The surface this nanobody covers is mainly one helix, where two glutamates sit beside a patch of small alanines, with several leucines nearby. It belongs to a VOC domain-containing protein from Actinomycetota.

Target sequence: MKLQHVTVPIPHDGGDAARAFYGGLLGLEERDVLPALDPSRFIWFRVGGERELHLMLTDEPPPERPHFCLVTETLEEHAALRARLEGSGVATRDGTQLVGRLRFTCRDPFGNLIELAHLLD

Starting nanobody: EVQLVESGGGLVRAGGSLRLSCAASLRGVTFSDNVFGWFRQDPGKEREFVAAIIVRKGSTSYPDSVKGRFTISKDNARNAVYLQMNNLKPEDTAVYYCAVYVINYKLKTIPQYWGQGTQVTVSS

The predicted pose of the binder on its target:
């Protein structure tokens, strides 16, 4: 089996901030929500081809520790992404250094925890 | 080590242009293996991202506040990075810093180095 998507909560009025962060700052391509779903309740982004990140507009707060990880294809892209995030006022924290992985974490505008990494191989 | 020297700052009228230069002295590091950025800072505020370039690919990025007005570029032969700033506004007044993210493939680290900064002042 394969992971096809993850869903994270954002507030009902968070759509513009979410698009600025995920689309603008992280550079993810927005995708149309499937016709059977209410587009006022979801925002979808493509992640690495067929994978998706789903934002659900809800009153539920973001979880404190559960998170997802996005990876870059090159170290140069990882460095450029970190520079862009830090220079745009997004706080970053170094993760524990792991063999085969460079990583840091940040939070989206609503508090969702995100790991950003490059897999060394 | 790495040393960065910015130049090209100064006083310019609104609507004018300036070109900033960042000369890199890279001891034991290949210029094309790095990411360069331009940042700016007002006193008492955090540094703001202005531009970045992935040297190997030539790919660039900008925030909306400068997109279309500022252009980052590179010169491999001179180990230099430039920021062309057009249609300058008083809001662009700041100290501009060059930074480099050095990719150390052997140690698997990305140390960051900063220049001393160059003042840009845009009068109305």
């Amino acid at each position: 089996m394969k992971l096809q998507h993850v869903t994270v909560p954002i507030p009902h009025d968070g759509g513009d901030a979410a698009r600025a962060f995920y689309g603008g700052l992280l550079g993810l391509e927005e995708r149309d929500v499937l016709p059977a779903l209410d587009p006022s309740r979801f925002i979808w982004f493509r992640v690495g081809g067929e994978r998706e990140l789903h934002l659900m507009l809800t009153d539920e707060p973001p979880p404190e520790r559960p998170h997802f990880c996005l990876v870059t294809e090159t170290l140069e892209e990882h460095a450029a992404l970190r520079a862009r995030l830090e220079g745009s006022g997004v706080a970053t924290r170094d993760g524990t250094q792991l063999v085969g992985r460079l990583r840091f974490t940040c939070r989206d505008p609503f508090g969702n925890l995100i790991e950003l990494a490059h897999l060394l191989d | 080590e790495v040393q960065l020297v910015e130049s090209g700052g100064g006083l310019v009228r609104a609507g004018g242009s300036l070109r900033l230069s960042c000369a890199a002295s890279l001891r034991g590091v290949t210029f094309s293996d790095n990411v360069f950025g331009w940042f700016r800072q007002d006193p008492g505020k955090e540094r703001e991202f202005v531009a970045a370039i992935i040297v190997r690919k030539g790919s660039t990025s900008y925030p909306d506040s400068v997109k279309g007005r500022f252009t980052i570029s590179k010169d491999n032969a001179r180990n230099a990075v430039y920021l062309q700033m057009n249609n300058l506004k008083p809001e662009d007044t700041a100290v501009y810093y060059c930074a480099v993210y050095v990719i150390n493939y052997k140690l698997k680290t990305i140390p960051q180095y900063w220049g001393q900064g160059t003042q840009v002042t845009v009068s109305s």

All structures here are computed, so read every effect on binding as a prediction, not a measurement. Numbering is sequential along each chain, with no antibody scheme.

At the start, the binder's CDR1 and CDR2 loops meet the helix between target Glu76 and Ala80. CDR3 covers target Leu75, Glu76, Ala79 and Ala83 and reaches Leu102 and Leu120, while the binder's framework residues Phe39 and Phe49 lie against target Gly87. Every change is made in the binder, and each design is compared with the running best.

## Design 1: N34S, Y105R, K108L

Binder Asn34 has no steady contact, Tyr105 rests on target Leu75 and hydrogen-bonds to Glu76, and Lys108 lies against target Leu120. What do N34S, Y105R and K108L do?

Result: The set is expected to help and becomes the running best. Arg105 forms a salt bridge with target Glu76, Leu108 meets target Leu120, and Ser34 stays out of contact. Pairing opposite charges and matching leucine with leucine plausibly outweigh a new drawback, the approach of binder Asp33 to the similarly charged Glu76.

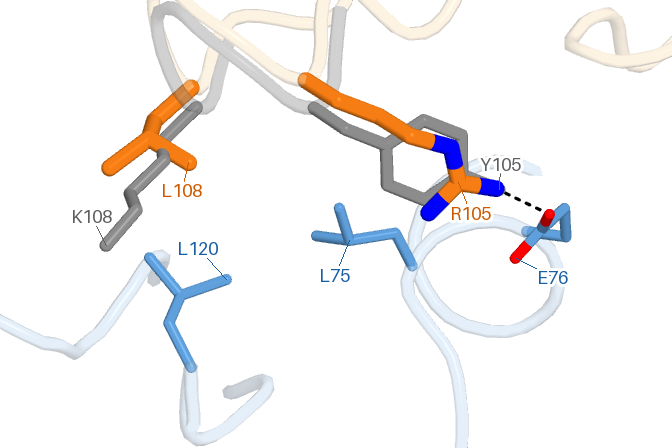
K108L and Y105R beside target Leu75, Glu76 and Leu120, with old side chains gray, new ones orange and target residues blue. Throughout, dashed lines are the polar contacts of just the one model drawn; a bond that most other predictions lack is treated as absent in the text.

## Design 2: D33S, I103T

Binder Asp33 sits near target Glu76, and Ile103 presses against target Leu75 and Glu76. What happens when D33S removes a charge and I103T adds a hydroxyl?

Result: The pair is expected to hurt badly. No reliable binding pose emerges, so there are no new contacts to read. Lost hydrophobic packing is one possible cost.

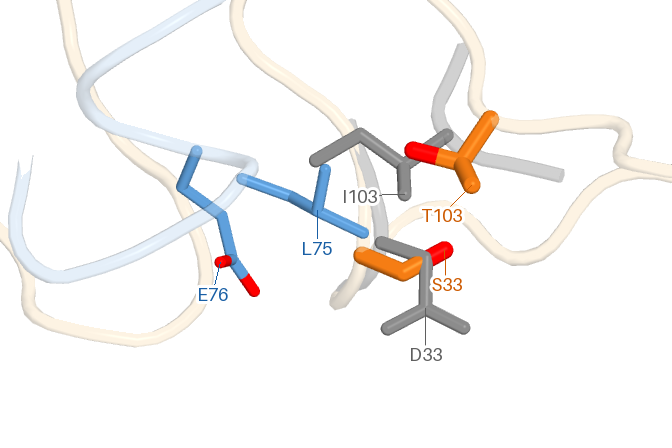
I103T and D33S overlaid on the earlier pose, with target Leu75 and Glu76.

## Design 3: R56E, I103T

Binder Arg56 makes a salt bridge with target Glu76, while Ile103 touches that glutamate and target Leu75. How does R56E fare with I103T?

Result: This is expected to hurt greatly, leaving the binder's placement uncertain. Reversing the charge gives up a salt bridge, though neither change can be blamed alone.

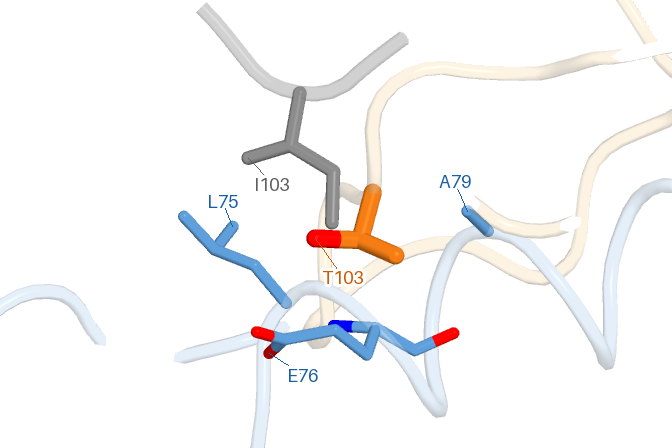
I103T on the earlier pose, near target Leu75, Glu76 and Ala79.

## Design 4: D33S, R56E, I103T

Around target Glu76, binder Asp33 brings a like charge, Arg56 a salt bridge and Ile103 packing that extends to target Leu75. What if D33S, R56E and I103T come together?

Result: The trio is expected to hurt severely, and no dependable complex is modeled. Removing one acid apparently does not offset the other changes here.

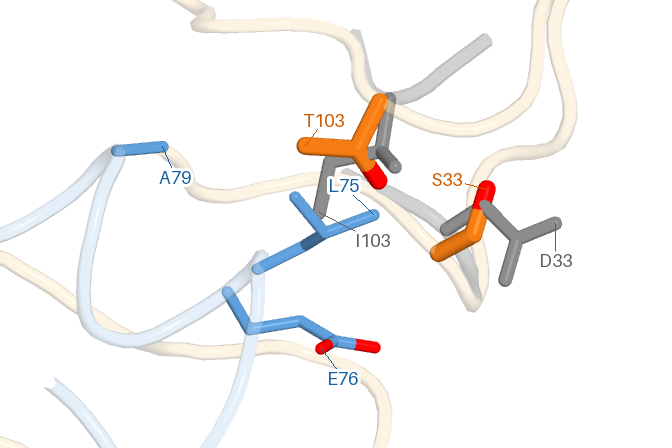
I103T and D33S superimposed on the earlier pose, with target Leu75, Glu76 and Ala79.

## Design 5: D33S, R56E

Binder Asp33 lies close to target Glu76, and binder Arg56 pairs with that glutamate. What do D33S and R56E do by themselves?

Result: They too are expected to hurt greatly, with no clear pose. A large loss can therefore occur with binder Ile103 intact.

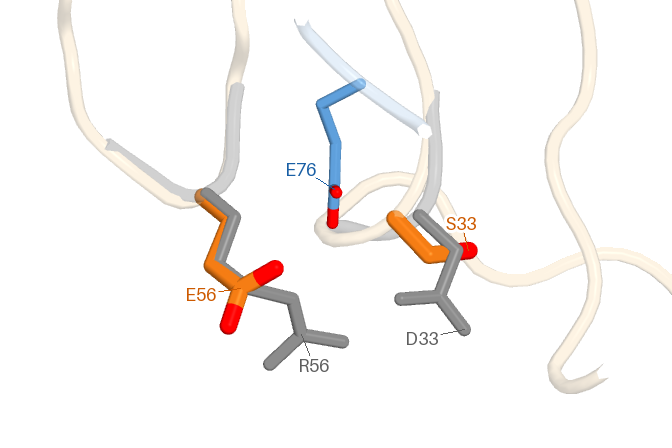
R56E and D33S on the earlier pose, around target Glu76.

## Design 6: V35L, K57R

Binder Val35 fits against target Glu76 and Ala80, and Lys57 forms a salt bridge with target Glu77. How do V35L and K57R, which keep each chemical class, compare?

Result: Expect them to hurt badly, as the pose becomes unreliable. Both side chains grow, and the helix may leave little spare room.

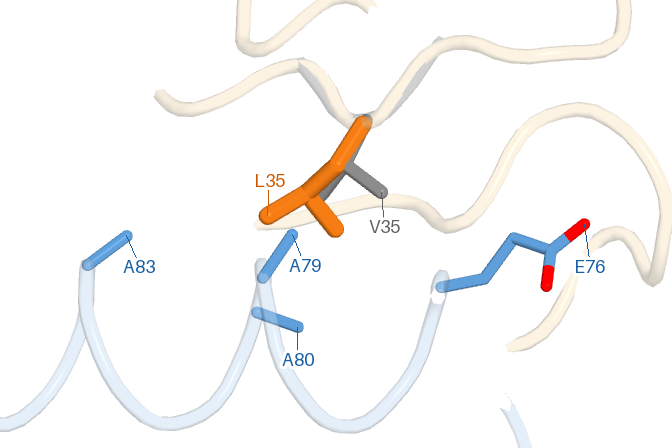
V35L overlaid on the earlier pose, facing target Glu76, Ala79, Ala80 and Ala83.

## Design 7: S61N, I110L, Q112L

Binder Ser61 grazes target Arg84, Ile110 sits on target Ala79 and Leu102, and Gln112 brushes target Glu86. What follows from S61N, I110L and Q112L?

Result: The combination is expected to hurt greatly and yields no trustworthy pose. Ile110 has the most substantial contacts of the three, so its altered branching is a suspect.

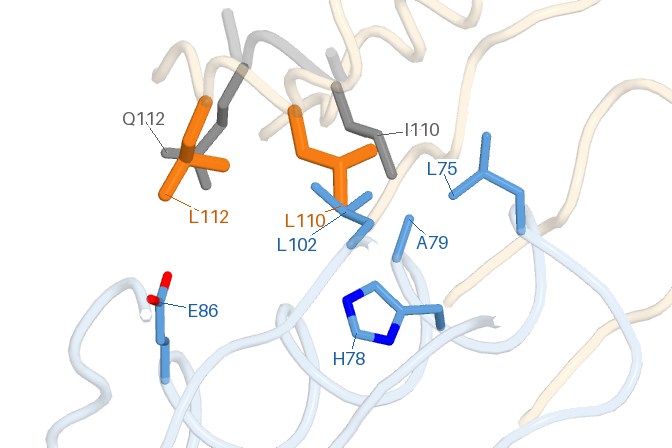
I110L and Q112L with target Leu75, Ala79, Glu86 and Leu102.

## Design 8: V35R, I54V, Y101G

Binder Val35 and Ile54 share target Glu76 and Ala80, Ile54 also meets target Glu77, and Tyr101 covers target Ala83. What do V35R, I54V and Y101G bring?

Result: They are expected to hurt severely, with the placement unresolved. Arginine may crowd the helix, while the two smaller residues probably surrender packing.

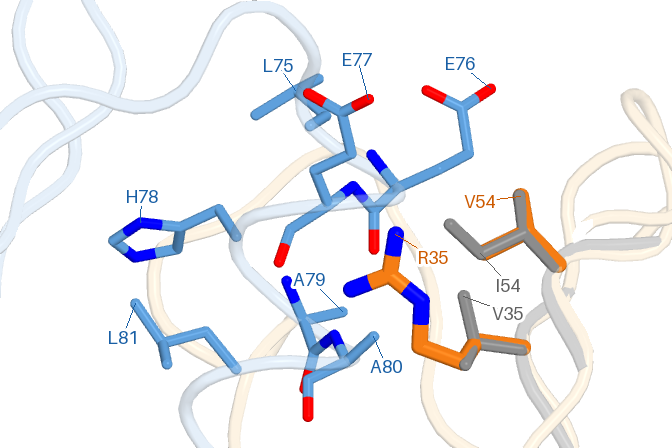
V35R and I54V on the earlier pose, along target Leu75 through Leu81.

## Design 9: I54M, I103T, I110E

Binder Ile54 contacts target Glu76, Glu77 and Ala80; Ile103, target Leu75 and Glu76; and Ile110, target Ala79 and Leu102. How do I54M, I103T and I110E fare?

Result: Replacing all three is expected to hurt greatly, and no convincing pose remains. Burying a glutamate against nonpolar side chains is one likely cost.

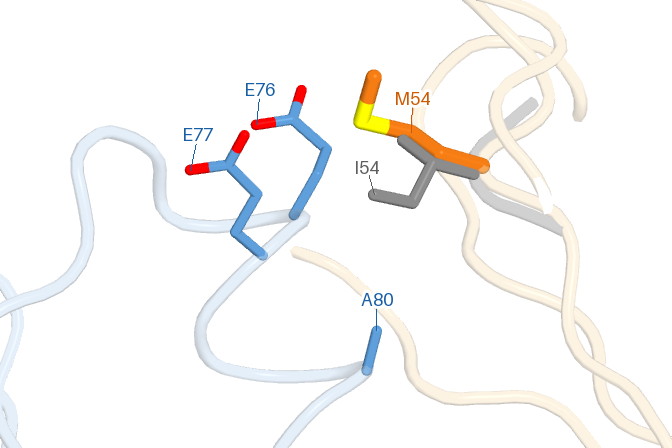
I54M superimposed on the earlier pose, beside target Glu76, Glu77 and Ala80.

## Design 10: I103F, I110F

Binder Ile103 lies on target Leu75 and Glu76, and Ile110 on target Ala79 and Leu102. What happens when I103F and I110F introduce aromatic rings?

Result: The rings are expected to hurt badly, leaving the pose in doubt. Both remain hydrophobic, which suggests that size and shape matter.

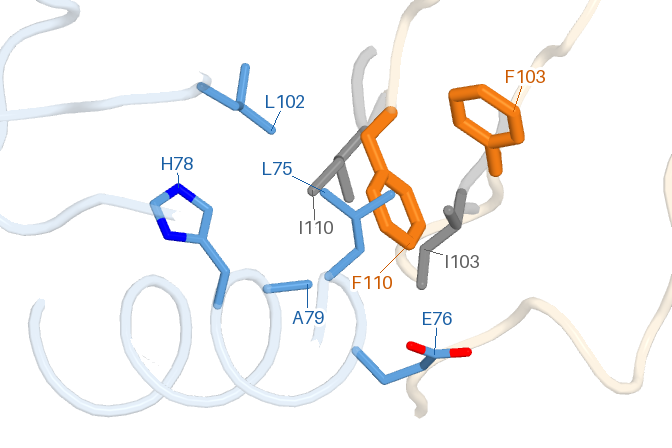
I110F and I103F on the earlier pose, with target Leu75, Glu76, Ala79 and Leu102.

## Design 11: I54V, S61N, Y101W

Binder Ile54 spans target Glu76, Glu77 and Ala80, Ser61 skims target Arg84, and Tyr101 rests on target Ala83. Where do I54V, S61N and Y101W lead?

Result: This set is expected to hurt greatly and cannot be placed reliably. Valine might leave a gap, or tryptophan might fit poorly.

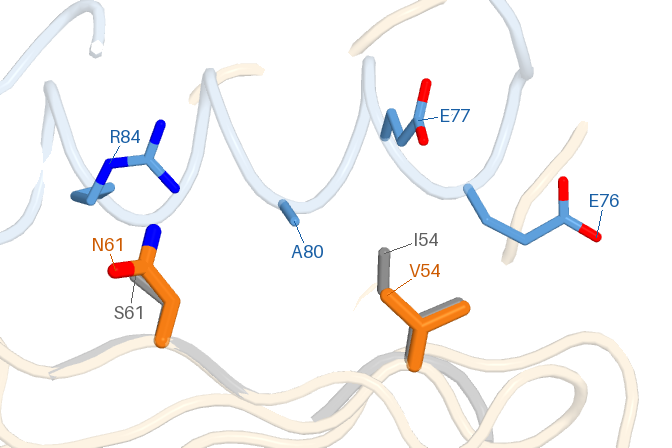
I54V and S61N overlaid on the earlier pose, near target Glu76, Glu77, Ala80 and Arg84.

## Design 12: I54Y, L108M, I110V

Binder Ile54 meets target Glu76, Glu77 and Ala80, Leu108 meets target Leu120, and Ile110 meets target Ala79 and Leu102. What about I54Y, L108M and I110V?

Result: They are expected to hurt severely, with no settled pose. Reshaping three packing residues at once may spoil the fit.

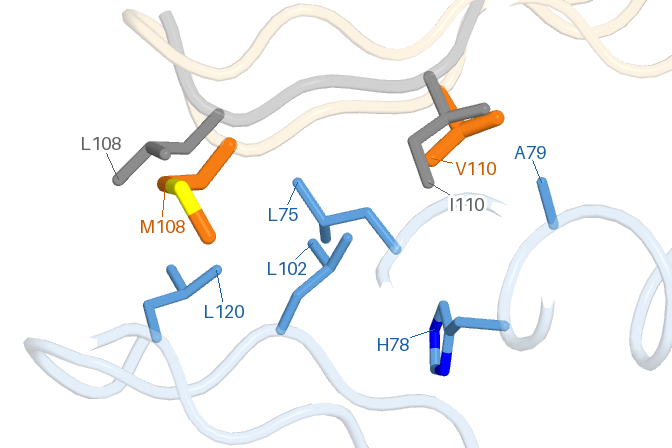
L108M and I110V on the earlier pose, with target Ala79, Leu102 and Leu120.

## Design 13: R56S, S59E, R105K

Binder Arg56 and Arg105 both form salt bridges with target Glu76, while Ser59 has no regular partner. What do R56S, S59E and R105K do?

Result: Expect these changes to hurt greatly, with the pose uncertain. Lysine may not reproduce arginine's reach, but there are no contacts to confirm this.

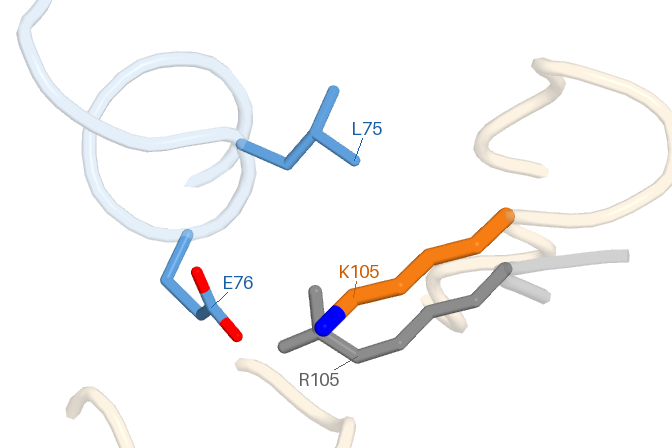
R105K beside target Leu75 and Glu76.

## Design 14: D33S, R56E, P111S

Binder Asp33 is near target Glu76, Arg56 bridges to that glutamate, and Pro111 has no steady contact. How do D33S and R56E fare with P111S?

Result: Together they are expected to help, and all three carry forward. Ser33 just brushes target Glu76, Glu56 puts a like charge near it, and Arg105 gains packing against target Leu75. Only P111S separates this from design 5, so it makes the difference in this setting, although Ser111 has no steady contact either. Removing proline's backbone constraint may let CDR3 settle better; the contacts alone do not explain the reversal.

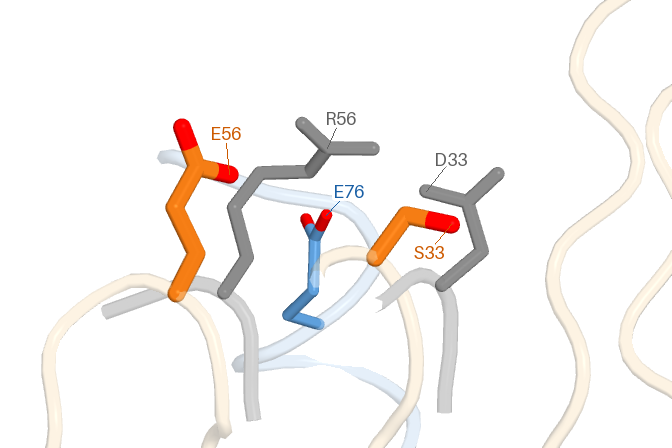
R56E and D33S beside target Glu76.

## Design 15: S33R, I103T

Binder Ser33 now grazes target Glu76, and Ile103 still lies against target Leu75 and Glu76. What follows from S33R and I103T?

Result: The pair is expected to help, giving a new running best. Thr103 keeps both contacts and adds a hydrogen bond to target Glu76, which Arg33 touches only lightly. Binder Ile110 gains target Leu75, while binder Phe39 loses target Gly87. The hydrogen bond and added positive charge plausibly suit this acidic spot. Every earlier design with I103T fares poorly, so any benefit from it probably depends on the surrounding sequence.

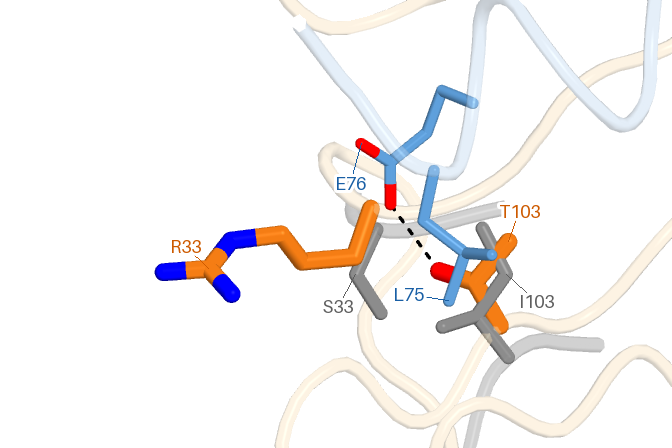
I103T and S33R with target Leu75 and Glu76.

## Design 16: S61G, R105H

Binder Ser61 skims target Arg84, and Arg105 leans on target Leu75 while forming a salt bridge with Glu76. How do S61G and R105H compare?

Result: They are expected to hurt. His105 keeps target Leu75 but trades the salt bridge for a hydrogen bond, and Gly61 has no steady contact. The weaker charge pairing may explain the loss, even though Leu108 gains target Leu75 and Glu56 is no longer close to target Glu76.

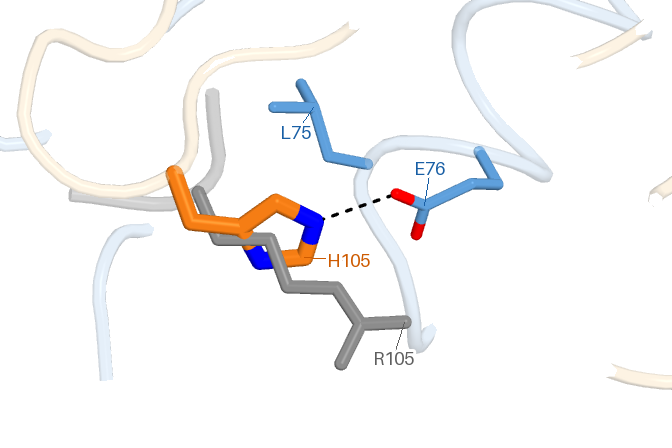
R105H next to target Leu75 and Glu76.

## Design 17: V35D, Y101S, K106T

Binder Val35 contacts target Glu76 and Ala80, Tyr101 covers target Ala83, and Lys106 just reaches target Leu120. What do V35D, Y101S and K106T bring?

Result: The set is expected to hurt badly, with no reliable pose. Aspartate may be repelled by Glu76, and serine probably cannot replace the ring's packing.

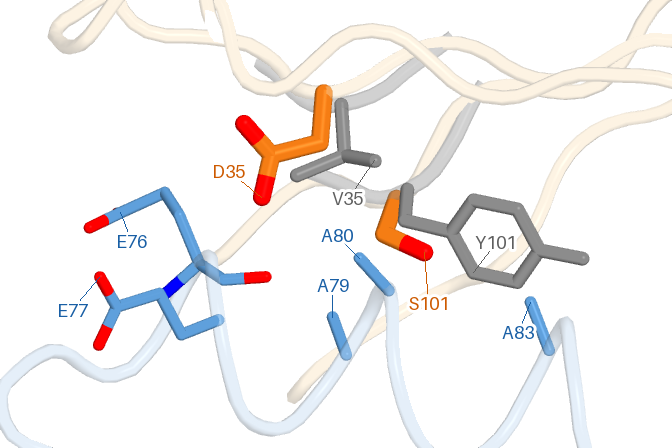
V35D and Y101S on the earlier pose, facing target Glu76, Ala80 and Ala83.

## Design 18: I54Y, S61L, L108I

Binder Ile54 rests on target Glu76, Glu77 and Ala80, Ser61 brushes target Arg84, and Leu108 now nestles against target Gly100, Arg101 and Leu120. Where do I54Y, S61L and L108I lead?

Result: They are expected to hurt greatly, and the placement is unclear. Added bulk along the helix or altered branching at position 108 could be responsible.

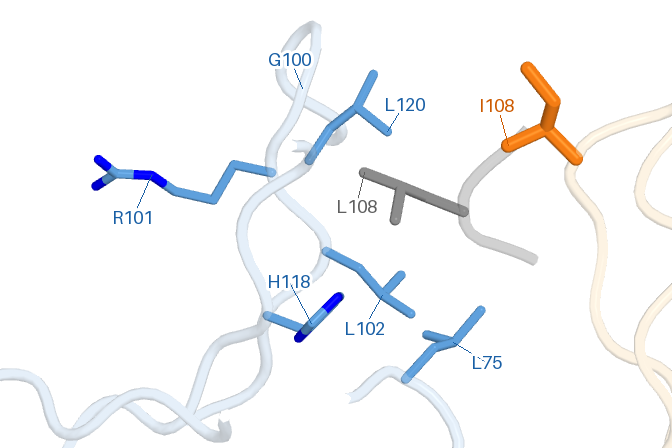
L108I overlaid on the earlier pose, among target Gly100, Arg101, Leu102 and Leu120.

## What the predictions favor

The best overall is design 15, predicted to be far better than the start, with a confidently modeled interface. It carries D33R, N34S, R56E, I103T, Y105R, K108L and P111S.

Final nanobody: EVQLVESGGGLVRAGGSLRLSCAASLRGVTFSRSVFGWFRQDPGKEREFVAAIIVEKGSTSYPDSVKGRFTISKDNARNAVYLQMNNLKPEDTAVYYCAVYVTNRKLLTISQYWGQGTQVTVSS

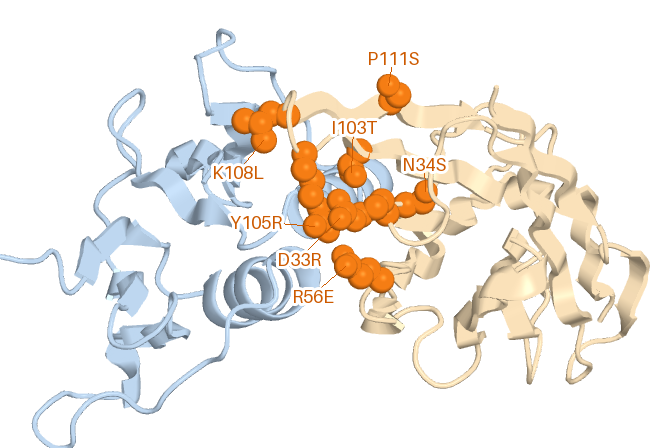
The final complex, with the target pale blue, the binder pale orange and side chains that differ from the start as orange spheres.

The predictions favor positive or hydrogen-bonding partners for the target's two glutamates: binder Arg105 and Thr103 for Glu76, and binder Lys57 for Glu77. Charge matching is not absolute, since binder Glu56 is tolerated near Glu76 when serine replaces binder Pro111.

Around these sit closely fitted aliphatic side chains: binder Val35 and Ile54 over target Ala80, Ile110 against target Leu75, Ala79 and Leu102, and Leu108 beside target Leu120. Farther along the helix, binder Tyr101 covers target Ala83, and binder Phe49 lies on target Arg84 and Gly87, with a backbone hydrogen bond to the latter.

The predictions disfavor designs that resize, rebranch or add charge to those aliphatic residues, replace Tyr101, or give up Arg105. These changes come in groups, so each warning applies most firmly to the combinations tried.